The target is a helix-turn-helix DNA-binding protein from Caudoviricetes, the tailed bacteriophages. The site is a largely helical surface with adjoining loops and short strands, and the binder is an antibody Fv.

Target sequence: MKPSAVLTPEGLDSLITTQEAAALCGVSAATIRTWANRGYVDTQGVGRRLEPKGRDRQGRNLYLLLDVAKAENATRMRRARRV

Starting antibody: VH: QVQLPESGPRLVKPSETLSLTCSVSGEPIDDRFYAWTWIRQHPGKGLEWIGNIDYNGITDYSPSLKTRLTISIDTSKNQFYLRLNSATAADTAVYYCARVDDYVDPDGNPSPVLDVWGQGTTVTVSS VL: DIVMTQSPLSLPVTPGEPASISCRSSQSLLDTLGNNHLDWYLQKPGQSPQLLIYLASKRYSGVPDRFSGSGSGTYFTLKISRVEAEDVGVYYCMQTREDHPTFGQGTKVEIK

This is the structural model for those sequences.
């Protein structure tokens, strides 16, 4: 997902599915589920979890676009530092 | 520890429904960390992914099987199920259930892995 | 579907010697974060499969260091530096890049 340029009709407050998040970030749906279920480390070194903000009619988790962007950015920044 | 025994009829007649149960012991089936998978292995051939179901009951199916396939979960019994309609001889296989762990490695890299497998059950589709 | 193709399909080995198995995917398994979503499993005779390598090159917990994985994009290799008798069985690569995983056809490793 691009850091600042992607807007939906609701902007960063949009609710999106796992599949939509995966497509926007260019990662597998399994990566999104892992961020949701196991978490990630944010840019300040704190463990965070991509928490769902709702469910659709089929029972699929919905995530806030802003939260997905944070998980993606934090993960990308950690890899850029290399350990 | 965690065990995933498969059960169900070993012989299924052509055109009938193949039905299997995976009984999960040692942990709750509705843990958000895990999803539950069916995989089969044809005689003398390799592994084929059939589909999975997550703790919310959301399924994902192999495209080649999805028109005949239902996977379901019963959290009160700690079981998940495979139902494959209109069985043919091509469905003869060893059927495994397996746990998907949404694993995060020590470096923080997400990777889903099939970390626990059942022992497998042979199903033969024959007249 | 992403088609996974393994080579060779049968690999007779001598204990103590190295072994190498390749896996090719019909599409790239590399994501925008730099992860290659390629796993290796071993099914020993009479057993269920067990995970060896995840993310193309990372050894899962408890896997001996004689197993190593490499590759990126569409071509991947599993190497056993010194084959032991307990390493016999069928090796499968599996991709998790797409919503439904697919396996290679398997490589049967057996003692000559």
């Amino acid at each position: 997902m691009k850091p600042s340029a992607v807007l939906t009709p609701e902007g960063l407050d949009s609710l999106i599915t796992t599949q939509e998040a995966a497509a926007l970030c260019g990662v597998s749906a399994a990566t999104i589920r892992t961020w949701a279920n196991r978490g990630y480390v944010d840019t300040q070194g704190v463990g965070r979890r991509l928490e769902p903000k709702g469910r659709d009619r089929q029972g699929r988790n919905l995530y806030l676009l802003l939260d997905v962007a944070k998980a993606e950015n934090a993960t990308r920044m950690r890899r850029a530092r290399r350990v | 520890q965690v065990q995933l025994p498969e059960s169900g009829p070993r012989l299924v007649k052509p055109s009938e429904t193949l039905s299997l149960t995976c009984s999960v012991s040692g942990e709750p089936i509705d843990d958000r960390f895990y999803a539950w998978t069916w995989i089969r292995q044809h005689p003398g051939k390799g592994l084929e992914w059939i589909g999975n179901i997550d703790y919310n009951g959301i399924t994902d199916y192999s495209p080649s099987l999805k028109t005949r396939l239902t996977i379901s979960i019963d959290t009160s019994k700690n079981q998940f199920y495979l139902r494959l309609n209109s069985a043919t001889a091509a469905d003869t296989a060893v059927y495994y259930c397996a746990r998907v762990d949404d694993y995060v490695d020590p470096d923080g890299n997400p990777s889903p892995v099939l970390d626990v497998w059942g022992q497998g059950t042979t199903v033969t589709v024959s007249s | 579907d992403i088609v996974m193709t393994q080579s060779p399909l049968s690999l007779p080995v001598t204990p103590g010697e190295p072994a190498s198995i390749s896996c090719r995917s019909s599409q790239s398994l590399l994501d925008t974060l730099g992860n290659n979503h390629l796993d290796w499993y071993l099914q020993k005779p009479g057993q269920s499969p067990q995970l060896l390598i995840y993310l193309a090159s990372k050894r899962y917990s408890g896997v001996p260091d004689r197993f190593s994985g490499s590759g990126s994009g569409t071509y991947f290799t599993l190497k056993i530096s010194r084959v032991e008798a307990e390493d016999v069985g069928v090796y499968y690569c599996m991709q998790t890049r797409e919503d439904h995983p697919t396996f290679g056809q398997g490589t049967k490793v057996e003692i000559k």

The antibody's VH loops meet target residues A30 to R38 and R55 to N61, while VL covers C25 to V27. Both chains reach the helix carrying R79. Numbering runs sequentially along each chain. All structures and outcomes here are computed predictions, not measurements, and real binding may differ.

## Trial 1: VH 101 and VL 97

What happens with D to S at VH position 101 and R to Y at VL position 97? The pair scores far below the starting design, which remains the baseline. VH D101 forms a salt bridge with target R38, while VL R97 hydrogen-bonds to the backbone of target G26 and rests against V27. The variant cannot be placed reliably. Losing the salt bridge is a plausible cause, but either mutation could be responsible.

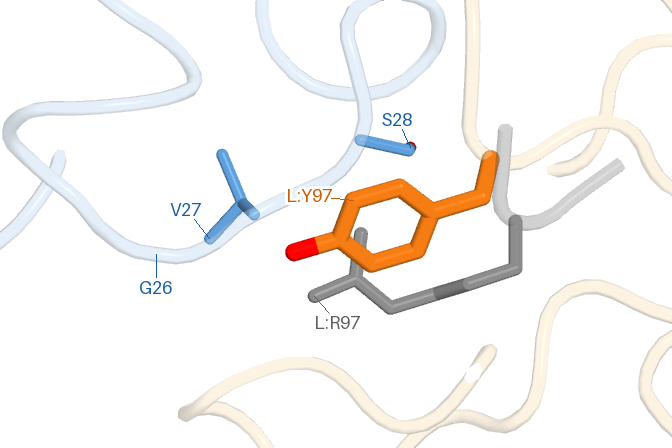
R to Y at VL position 97 beside target G26, V27 and S28, with the old side chain gray, the new one orange and target residues blue. In every panel, a dashed line is a polar contact in that particular model; the description keeps to bonds found in a majority of the models.

## Trial 2: VL 32

How does T to Q at VL position 32 fare? It scores level with the baseline, so threonine stays. Glutamine gives up the hydroxyl's hydrogen bonds to the backbone of target C25 and G26, but keeps the packing and backbone-to-backbone bond with G26. Those surviving contacts may be the ones that matter.

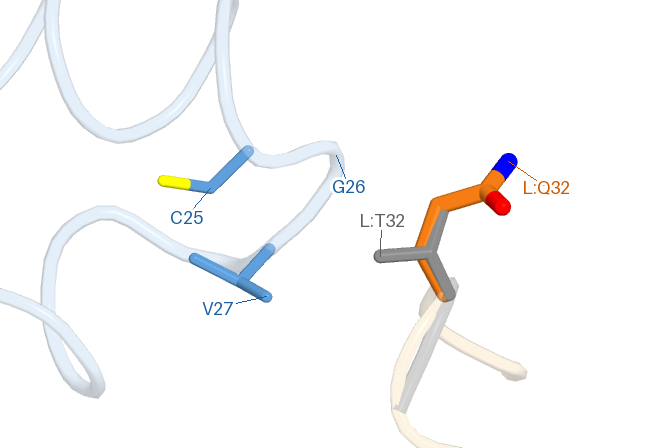
T to Q at VL position 32, with target C25, G26 and V27.

## Trial 3: VH 104

What about V to E at VH position 104? This scores far below the baseline and is dropped. Valine lies against target R38, so an acid might seem a natural partner, yet no dependable complex is predicted. The position probably needs nonpolar packing, and partly burying a charge is costly.

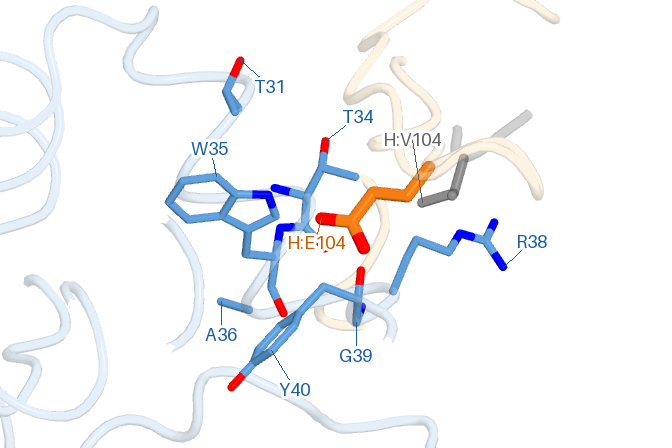
V to E at VH position 104, overlaid on the baseline's pose near target T34, W35 and R38.

## Trial 4: VH 109 and 110

What comes of N to D at position 109 and P to A at position 110, both in VH? Together they score above the baseline and replace it. Asparagine's hydrogen bond to target R79 gives way to salt bridges with R79 and R82. Alanine keeps proline's contact with target T34 but loses T31. Elsewhere, VH V104 gains packing against target T34, and VL K58 comes near the like-charged target R82. Charge pairing likely helps, though this trial cannot separate the mutations.

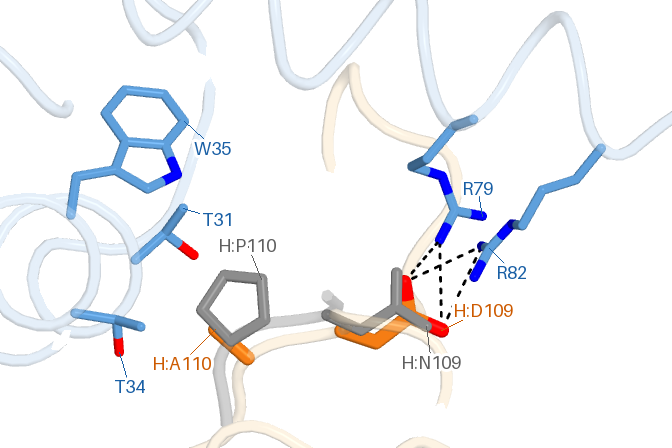
N to D at VH position 109 and P to A at VH position 110, with target T31, T34, R79 and R82.

## Trial 5: VH 109 and VL 31

How do D to L at VH position 109 and D to S at VL position 31 compare? They score far below the baseline, and neither is kept. VH D109 pairs with target R79 and R82, and VL D31 touches target V27. The variant's placement is uncertain. Leucine cannot form salt bridges, which may explain the drop, although the VL mutation could contribute.

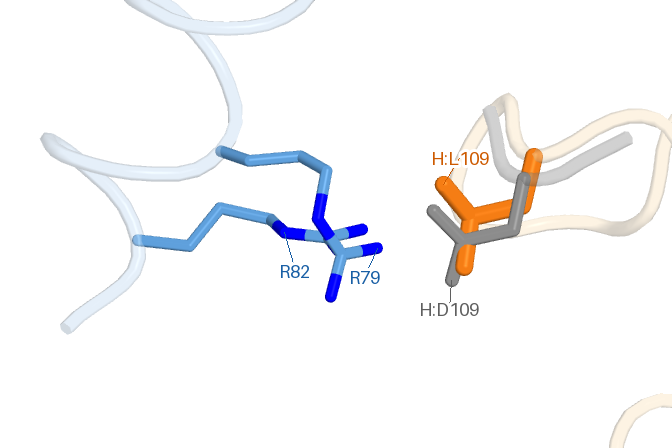
D to L at VH position 109, overlaid on the baseline's pose beside target R79 and R82.

## Trial 6: VH 109

What does D to S at VH position 109 do alone? It scores below the baseline, so aspartate stays. Serine hydrogen-bonds to target R79, but the salt bridges to R79 and R82 disappear. Other contacts shift too, with VH R32 and N56 losing hydrogen bonds. This suggests that the target's arginines prefer a negative charge here to a merely polar group.

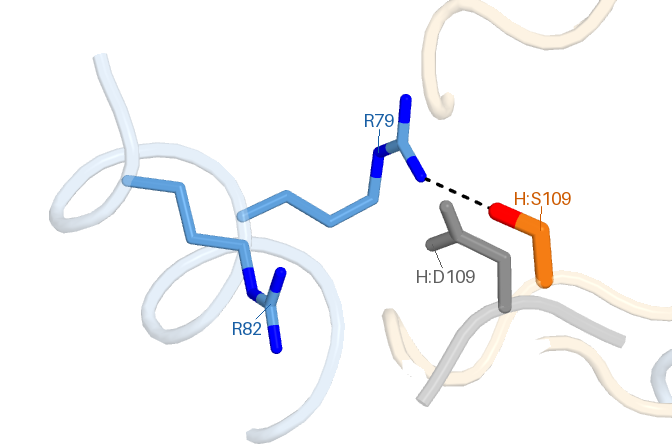
D to S at VH position 109, with target R79 and R82.

## Trial 7: VH 110 and VL 99

Where do A to L at VH position 110 and D to Q at VL position 99 land? The variant scores below the baseline and is set aside. Leucine reaches target T31 as well as T34, while glutamine only touches target Q19, where aspartate makes a hydrogen bond. VH Y55 and N56 lose their bonds to target N61, and VH V104 loses target T34. Leucine's bulk may shift the fit, or the lost Q19 bond may matter.

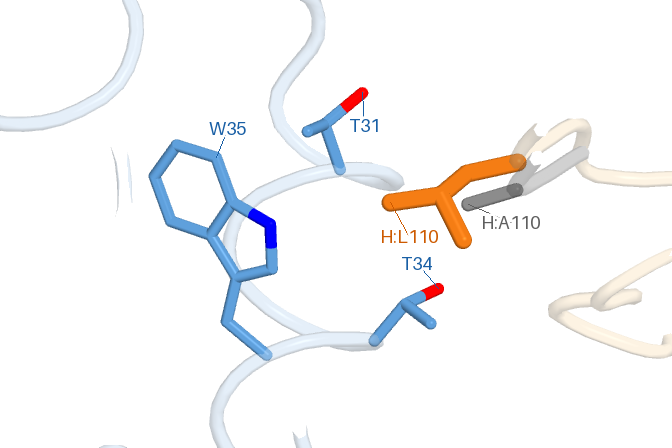
A to L at VH position 110, with target T31, T34 and W35.

## Trial 8: VH 55

What is the effect of Y to L at VH position 55? It scores about the same as the baseline, which is retained. Tyrosine hydrogen-bonds to target N61, whereas leucine finds no lasting partner, and VH N56 also lets go of N61. These bonds appear dispensable.

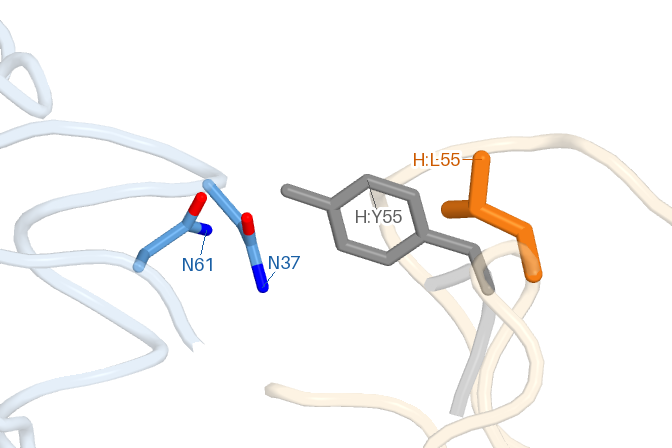
Y to L at VH position 55, with target N37 and N61.

## Trial 9: VH 34 and 101

What if VH takes Y to R at position 34 and D to P at position 101? The result scores far below the baseline and is discarded. VH Y34 only grazes target R38, while VH D101 forms a salt bridge with it. No reliable arrangement emerges for the variant. Removing an acid and adding a positive charge near R38 could cause repulsion, and proline might also distort the loop.

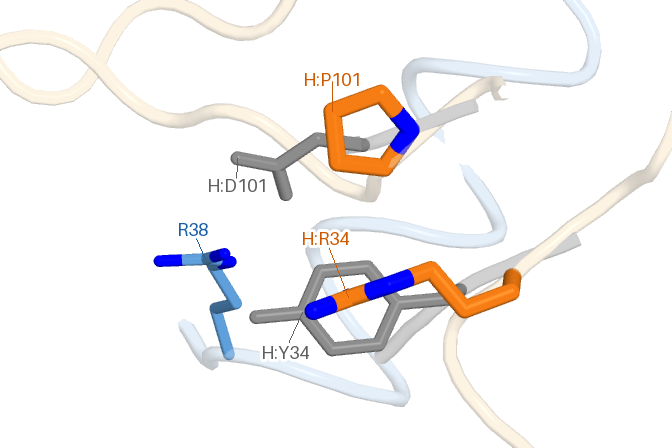
Y to R at VH position 34 and D to P at VH position 101, with target R38.

## Trial 10: VH 104

How does V to M at VH position 104 turn out? Methionine scores above the baseline and is carried forward. Like valine, it sits against target T34 and R38, and VH A110 now reaches target T31 too. A longer, flexible, nonpolar side chain may fit this surface more closely, without the charge that glutamate brings.

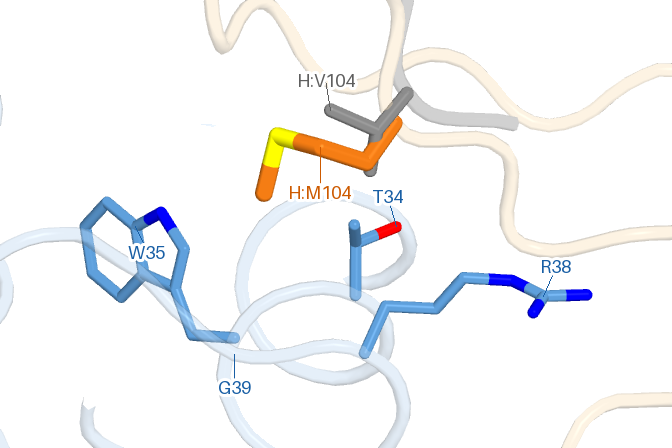
V to M at VH position 104, with target T34, W35, R38 and G39.

## Trial 11: VH 102

Does D to E at VH position 102 change anything? It scores on a par with the baseline and is not adopted. Glutamate keeps the packing and salt bridge with target R33 and the backbone hydrogen bond to R38, but loses T34 and N37. Preserving the charge seems to be enough.

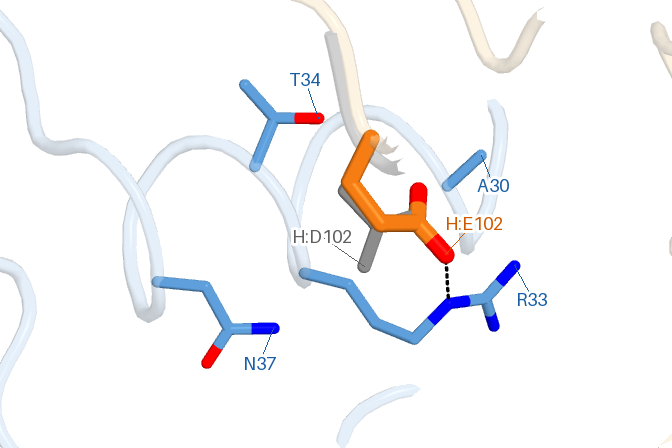
D to E at VH position 102, with target A30, R33, T34 and N37.

## Trial 12: VH 28 and 102

And when P to S at VH position 28 accompanies D to E at VH position 102? The pair scores roughly even with the baseline, which stands. Neither proline nor serine at 28 consistently touches the target. Glutamate behaves as before, and the backbone of VL G34 gains a hydrogen bond to target R79, with no evident net benefit.

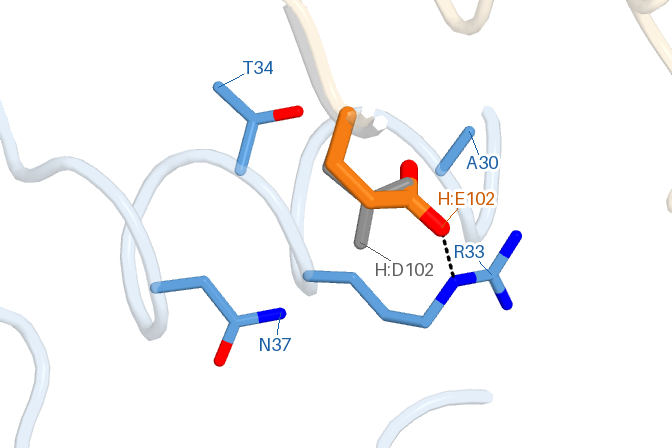
D to E at VH position 102, beside target A30, R33, T34 and N37.

## Trial 13: VL 32

What follows from T to S at VL position 32? Serine scores much like the baseline, so threonine remains. The contacts with target C25 and G26 survive, as suits another small hydroxyl side chain. The hydrogen bonds that threonine makes to target R76 in this baseline are lost, while VL G34 gains one to R79. The R76 bonds look optional.

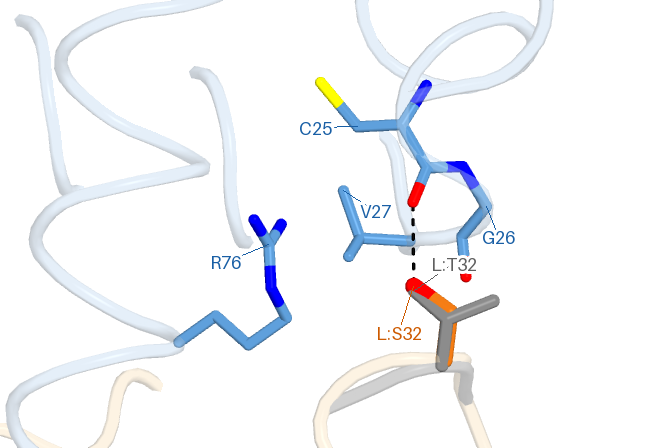
T to S at VL position 32, with target C25, G26, V27 and R76.

## Trial 14: VH 32 and VL 32

How about R to H at VH position 32 with T to V at VL position 32? This combination scores far below the baseline and is dropped. The arginine hydrogen-bonds to target N37 and lies against N37 and R49, while the threonine bonds to target C25, G26 and R76. The new complex is too uncertain to read. Valine lacks a hydroxyl, but so does the tolerated glutamine, so the cause could be the complete loss of side-chain polarity there, the missing arginine, or both.

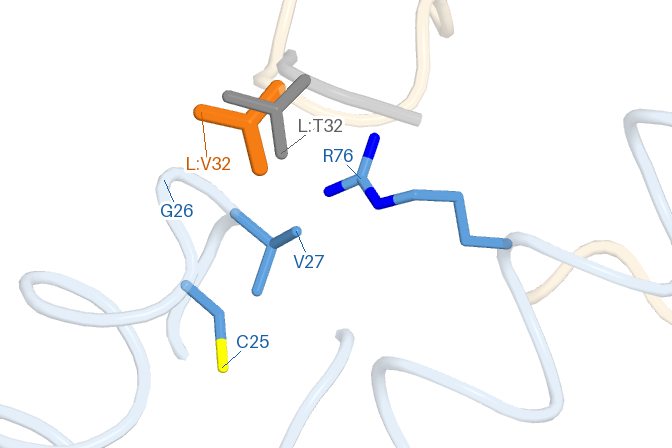
T to V at VL position 32, overlaid on the baseline's pose near target C25, G26, V27 and R76.

## Trial 15: VH 35 and VL 101

What do A to L at VH position 35 and P to F at VL position 101 bring? They score above the baseline, and both are kept. Neither original residue has a steady hold on the target. Leucine now packs against target R33, while phenylalanine still makes no consistent contact. VL G34 gains its backbone bond to target R79, and VH R32 loses its packing with target R49 and its bond to the N37 backbone. Leucine may fill space along R33's aliphatic stem, but an indirect effect of phenylalanine is also possible.

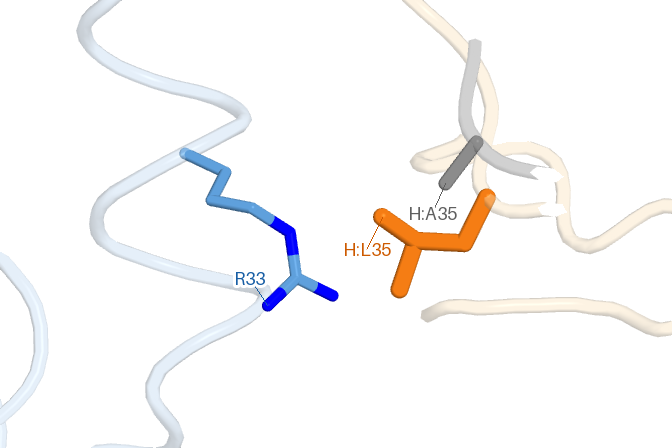
A to L at VH position 35, with target R33.

## Trial 16: VH 103

Where does Y to L at VH position 103 leave the design? It scores level with the baseline, and tyrosine stays. Both residues only brush target T34 and R38, so the aromatic ring seems to add little.

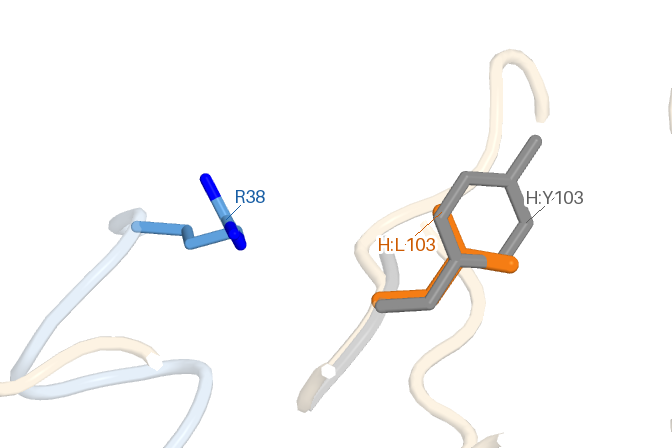
Y to L at VH position 103, with target R38.

## What the predictions favor

The best design comes from trial 15 and scores far above the start. It carries VH L35, M104, D109 and A110, plus VL F101.

Its sequence: VH: QVQLPESGPRLVKPSETLSLTCSVSGEPIDDRFYLWTWIRQHPGKGLEWIGNIDYNGITDYSPSLKTRLTISIDTSKNQFYLRLNSATAADTAVYYCARVDDYMDPDGDASPVLDVWGQGTTVTVSS VL: DIVMTQSPLSLPVTPGEPASISCRSSQSLLDTLGNNHLDWYLQKPGQSPQLLIYLASKRYSGVPDRFSGSGSGTYFTLKISRVEAEDVGVYYCMQTREDHFTFGQGTKVEIK

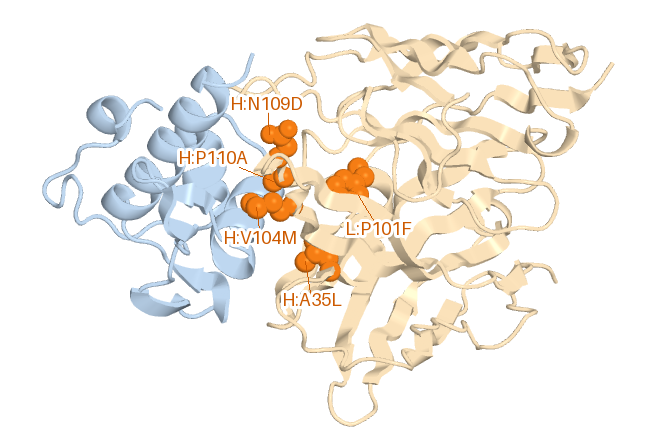
The whole final complex, with the target pale blue, the antibody pale orange and side chains that differ from the start as orange spheres.

The predictions favor acids placed against the target's arginines: VH D109 with R79 and R82, VH D101 with R38, and aspartate or glutamate at VH 102 with R33. The evidence is clearest at 109, since 101 changes only alongside other mutations.

They also favor nonpolar packing, especially methionine at VH 104 against target T34. Leucine at VH 35 against target R33, a small alanine at VH 110 against target T31 and T34, and phenylalanine at VL 101 are supported only as members of pairs. At VL 32, polar threonine, serine and glutamine all preserve the backbone bond to target G26, while VH 55 and 103 each tolerate leucine.

The predictions argue against glutamate at VH 104, despite the nearby arginine, and against removing the charge at VH 109. More tentatively, they disfavor losing VH D101, adding bulk at VH 110, and combining histidine at VH 32 with valine at VL 32.